Researcher: The target is RNA 2',3'-cyclic phosphodiesterase from Rhodobacterales, possibly just one domain of it.

Target sequence: MRLFLALQLPEAAQGELDRVMGDLGAGRLMLPETYHITLSFLGDQTEAAAEAVHEEMEGLAFDPFPLALESFGTFGDSPFVLWAGVGESAALTALQRQVAGAVRRAGVETERRRFRPHVTAARFRKRMGPDEAMALDLFLARNAAFRGTPFMVDHVAFVQSTRLSDRAVHEVLARYPDGDEADGD

Starting minibinder: MREELRKRFIEDILEFLKSMIFEEVTPKFIKEMEEKFDKWLEEKLKEGNYTPQQLLDMAWDEITDKYFDEL

Modeller: Every structure and outcome here is a prediction, with no binding measurements behind it.

Researcher: If the binder carried F68L, would it lose grip on the target?

Modeller: No, its predicted grip stays about the same. F68, in helix 3, makes a backbone hydrogen bond to the target's R123, whereas leucine only grazes R123 and R2. New packing by the binder's F16 may compensate. The starting design remains the incumbent.

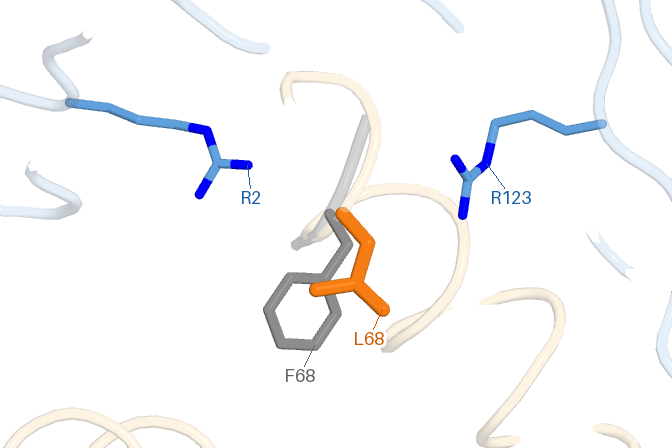
F68L near the target's R2 and R123, with the old side chain gray, the new one orange and target residues blue. Dashes in these pictures mark polar contacts in a single prediction; the description keeps to bonds found in a majority of the models.

Researcher: Does Y67W make a better or a worse binder?

Modeller: Neither; it is predicted to be comparable. Both helix 3 aromatics pack against the target's R2 and hydrogen-bond to it through the backbone, so the larger ring adds nothing evident.

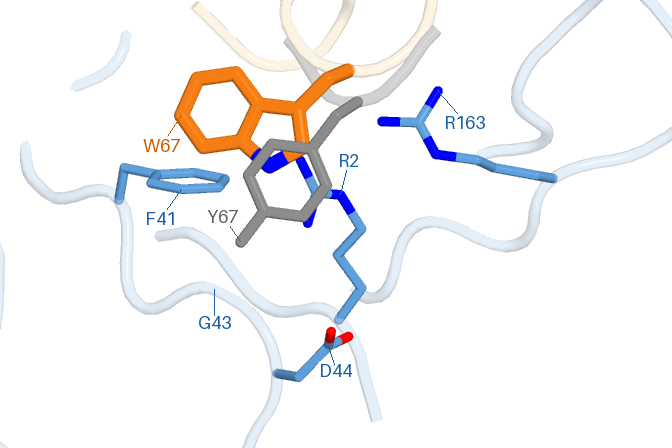
Y67W with the target's R2, F41, G43, D44 and R163.

Researcher: How does Y67A fare against the incumbent?

Modeller: About equally, by prediction. Alanine gives up the packing on the target's R2 but keeps the backbone bond, suggesting that the ring is dispensable in this design.

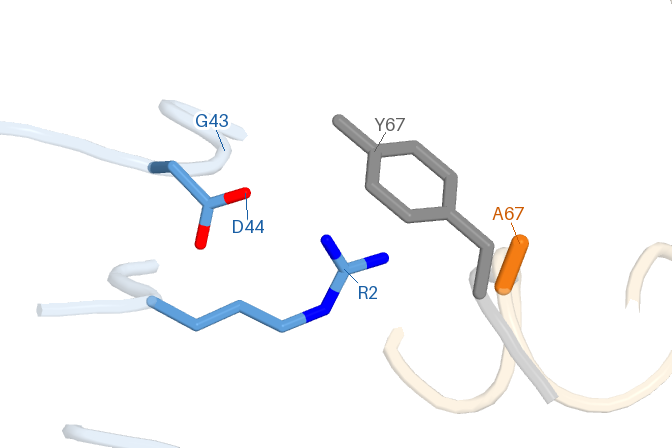
Y67A with the target's R2, G43 and D44.

Researcher: Would F22I together with E70F loosen the grip?

Modeller: No, the modelled grip holds. In the loop after helix 1, I22 packs on the target's E111 and R113, where F22 hardly reached R113. In the C-terminal tail, F70 keeps only the packing on the target's F41, giving up glutamate's salt bridge with R2 and bonds to H36, T38 and S161. A gain may offset a loss, but neither mutation is carried forward.

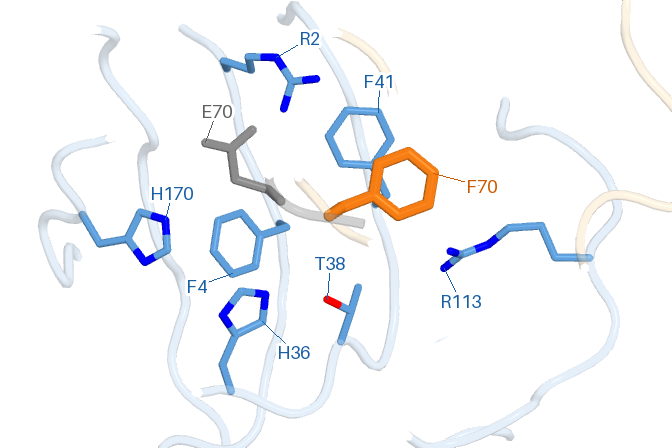
E70F with the target's R2, F4, H36, T38 and F41.

Researcher: Is the binder better or worse with M20F?

Modeller: It is expected to stay comparable. Methionine in helix 1 already packs on the target's F75. Phenylalanine adds contact with G76 and a backbone bond to R116, without a clear payoff.

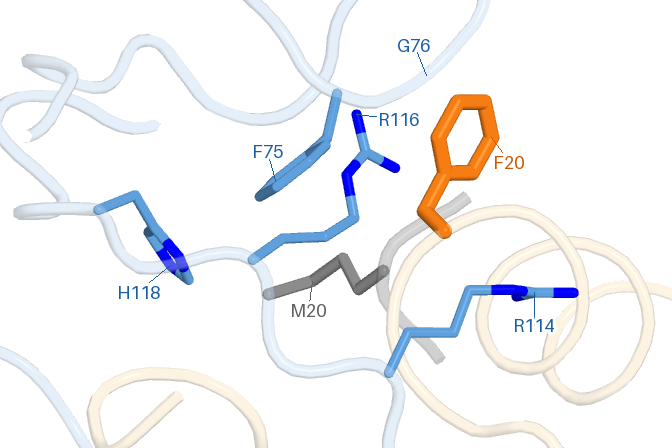
M20F with the target's F75, G76 and R116.

Researcher: How does F16H compare?

Modeller: It fares about equally in the predictions. Either ring packs from helix 1 against the target's F80, so this contact seems to tolerate a more polar partner.

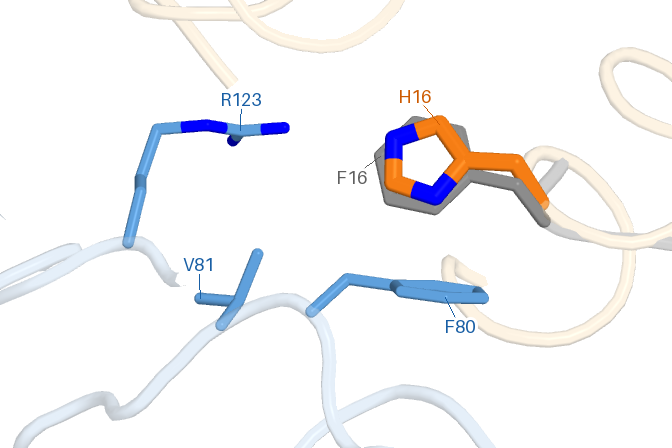
F16H with the target's F80, V81 and R123.

Researcher: Would S19Y cost any grip?

Modeller: No, the computed grip is similar. Serine in helix 1 hydrogen-bonds to the backbone of the target's G76. Tyrosine instead packs on F75 and G76 and bonds to D77, apparently an even trade.

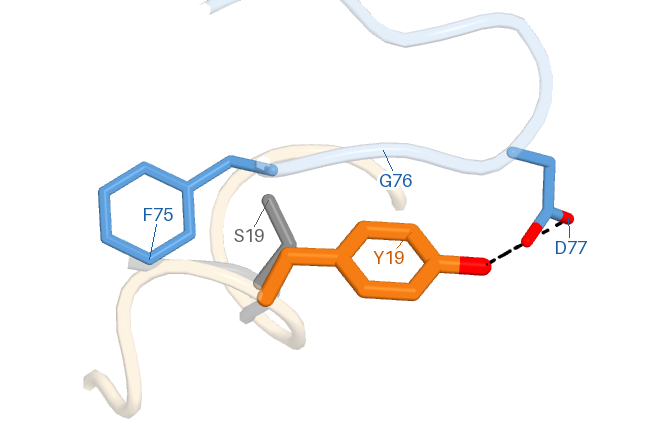
S19Y with the target's F75, G76 and D77.

Researcher: Does E70K make a better or a worse binder?

Modeller: A worse one is predicted. Glutamate pairs with the target's R2, and lysine would bring positive charge to an arginine-rich area. Repulsion is plausible, but the variant's placement is too uncertain to read contacts from. E70 stays.

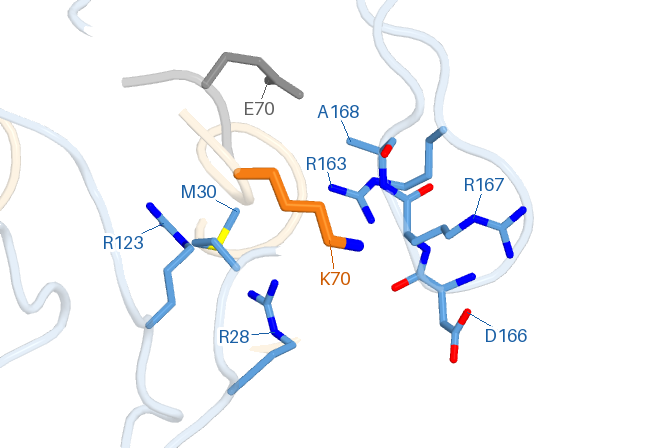
E70K, laid onto the earlier design's pose, with the target's R28, R123 and R163.

Researcher: How does I21Y fare against the incumbent?

Modeller: It is predicted to fare better. Isoleucine, in the loop after helix 1, packs only on the target's R113. Tyrosine packs on F75, R114 and R116 and forms a backbone-to-backbone bond with R114, while the binder's M20 gains a backbone bond to R113. A broad ring suits aromatic and arginine neighbours, and probably helps seat the loop. This becomes the incumbent.

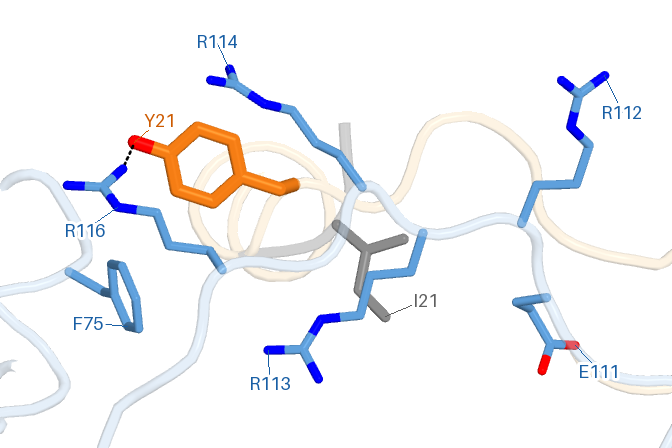
I21Y with the target's F75, R113, R114 and R116.

Researcher: Would adding K66R weaken its hold?

Modeller: No, the predicted hold is much the same. Arginine in helix 3 keeps lysine's packing and backbone bond with the target's R163, and the nearby like charges seem tolerated. K66 stays.

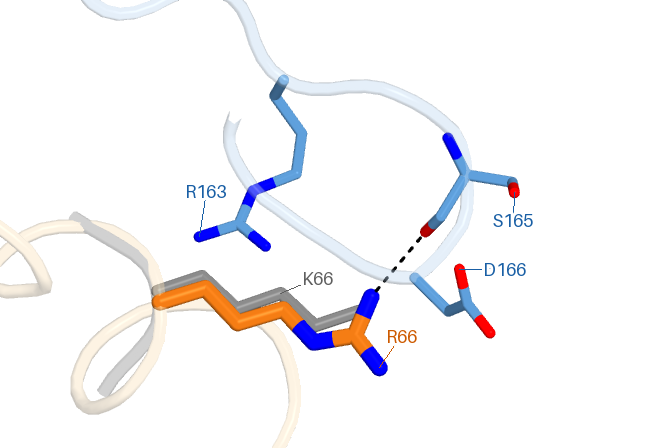
K66R with the target's R163, S165 and D166.

Researcher: With Y21 in place, is F68L better or worse?

Modeller: Worse, the predictions say. In this incumbent, F68 packs on the target's F41 besides bonding to R123. Leucine loses both, and the binder's L71 loses its backbone bond to the target's T120. The ring had no such packing in the starting design, which may explain why the same mutation was harmless there. F68 is retained.

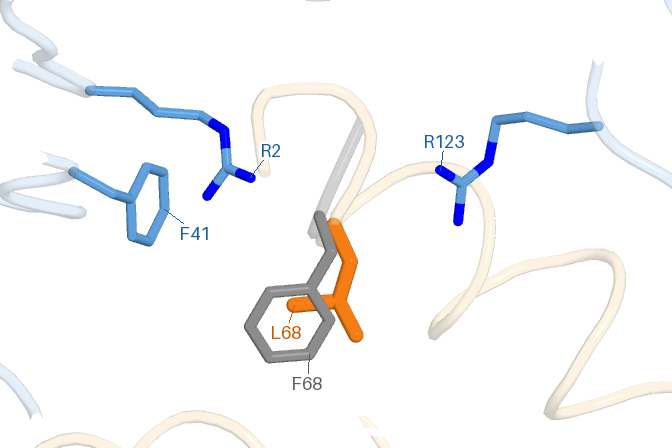
F68L with the target's R2, F41 and R123.

Researcher: How does F29L with D69E fare?

Modeller: Better, by prediction. Leucine in helix 2 packs on the target's E111 as phenylalanine did. In the tail, the longer E69 keeps salt bridges with the target's R28 and R163, drops the one with R123 and reaches M30. The binder's T26 gains contacts with the target's E111, while Y67 loses its own with R2. Neither mutation can be credited alone, and both join the incumbent.

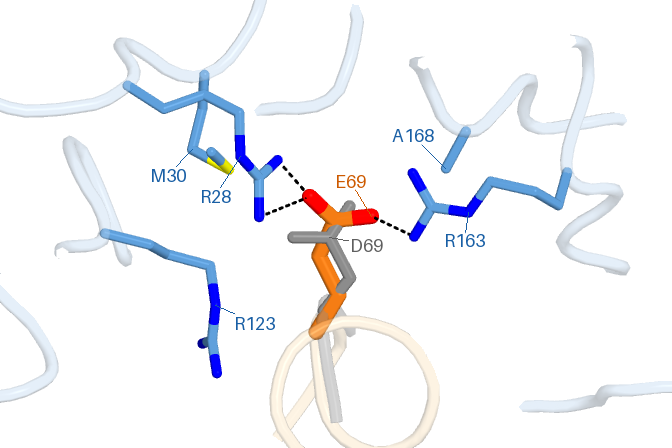
D69E with the target's R28, M30, R123 and R163.

Researcher: Would E70Y lose grip?

Modeller: Yes, the modelled grip loosens. Tyrosine keeps the backbone bonds to the target's H36 and T38 and packs on R2, F4 and F41. It loses the R2 salt bridge and hydrogen bonds to S161 and H170, and its bulk may be poor compensation.

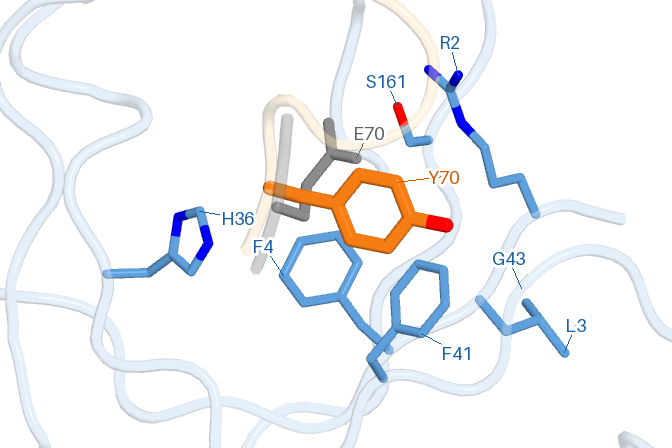
E70Y with the target's R2, F4, H36, F41 and S161.

Researcher: Do M20F and E69P together make a better or a worse binder?

Modeller: A worse one, as computed. F20 keeps methionine's contacts and adds the target's V81. P69 packs on the target's A168 but cannot form glutamate's salt bridges with R28 and R163, and the binder's D65 loses its bonds to R123. Since M20F was neutral earlier, proline is the likelier cause, though it is not isolated. The incumbent stands.

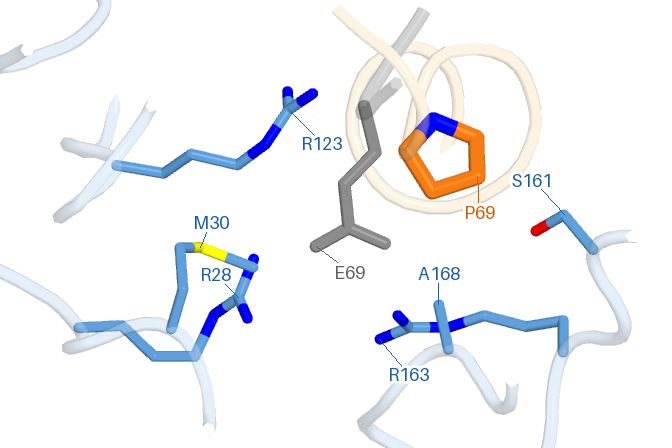
E69P with the target's R28, M30, R163 and A168.

Researcher: How does E24Q with D61S compare?

Modeller: About equally, in the predictions. Q24, in the loop after helix 1, still packs on the target's R112 but loses the salt bridge and backbone bond. S61, in helix 3, lets go of the target's R125 and K126. The binder's D12 gains a salt bridge with K126, which may cushion the loss. Neither mutation is kept.

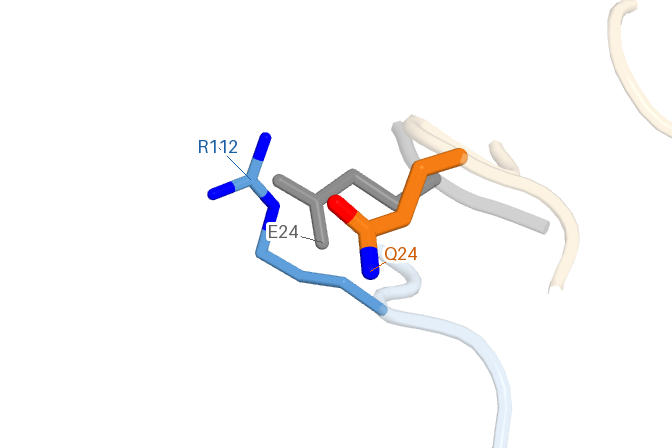
E24Q with the target's R112.

Researcher: Would K66E loosen the grip?

Modeller: No, the expected grip is about the same. Glutamate trades lysine's backbone bond to the target's R163 for a salt bridge, keeping the packing. With lysine, arginine and glutamate all comparable, charge seems to matter little here.

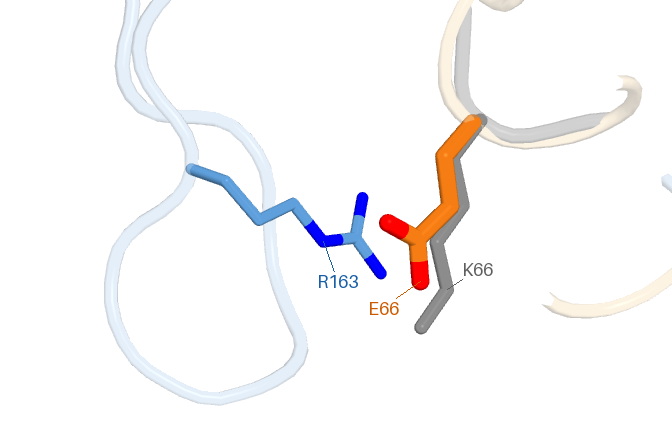
K66E with the target's R163.

Researcher: Is E70P better or worse?

Modeller: A better binder is predicted. Proline gives up the salt bridge with the target's R2 and the bonds to S161 and H170, but keeps packing on F4 and F41 and backbone bonds to H36 and T38. Tyrosine kept those too, so contacts alone do not explain the gain. A compact, rigid ring may hold the tail in a suitable shape. This becomes the incumbent.

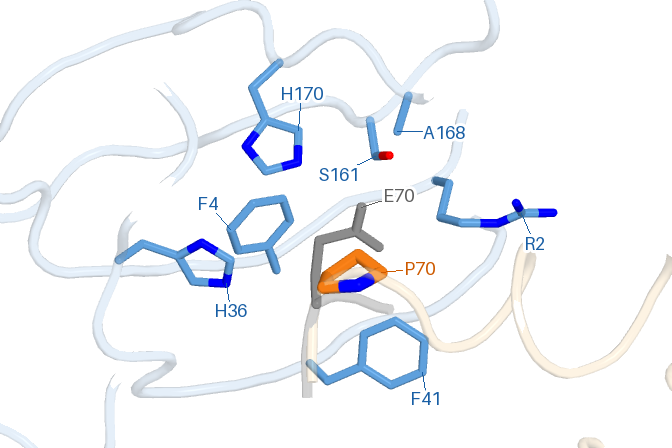
E70P with the target's R2, F4, H36, F41 and S161.

Researcher: Which design comes out best overall?

Modeller: The one carrying I21Y, F29L, D69E and E70P. It is predicted to be far better than the start, with a confidently modelled interface.

Final sequence: MREELRKRFIEDILEFLKSMYFEEVTPKLIKEMEEKFDKWLEEKLKEGNYTPQQLLDMAWDEITDKYFEPL

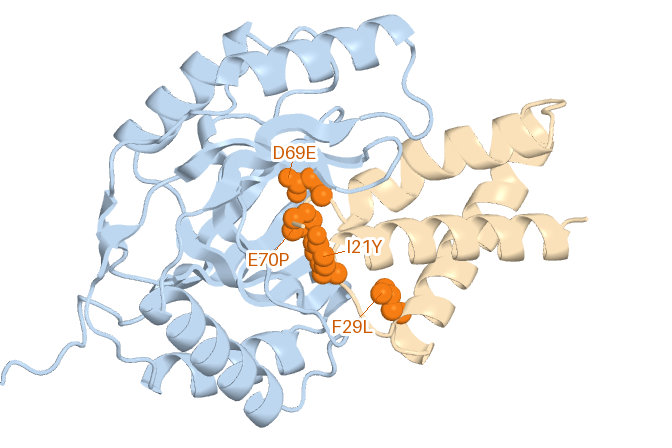
The whole final complex, with the target pale blue, the binder pale orange and side chains that differ from the start as orange spheres.

Researcher: What does this target want from a binder?

Modeller: The predictions favor a tyrosine at binder position 21, lying against the target's F75, R114 and R116, with the surrounding loop bonded through its backbone to the target's E111 to R114. They also favor a tail with aromatic F68 on the target's F41, compact P70 on F4 and F41, and backbone bonds from P70 and L71 to H36, T38, H118 and T120.

Glutamate at binder position 69 and leucine at 29 are favored as a pair, with E69 finally hydrogen-bonding to the target's S161 and H170. The binder's F16 and W60 cover the target's F80, and acidic D57 and D65 meet its arginines, though W60, D57 and D65 are never varied.

Extra bulk alone at binder positions 19, 20 or 67, or a charge reversal at 66, brings no predicted gain. The predictions argue against lysine or tyrosine at 70, leucine at 68 once the ring there packs on the target, and probably proline at 69.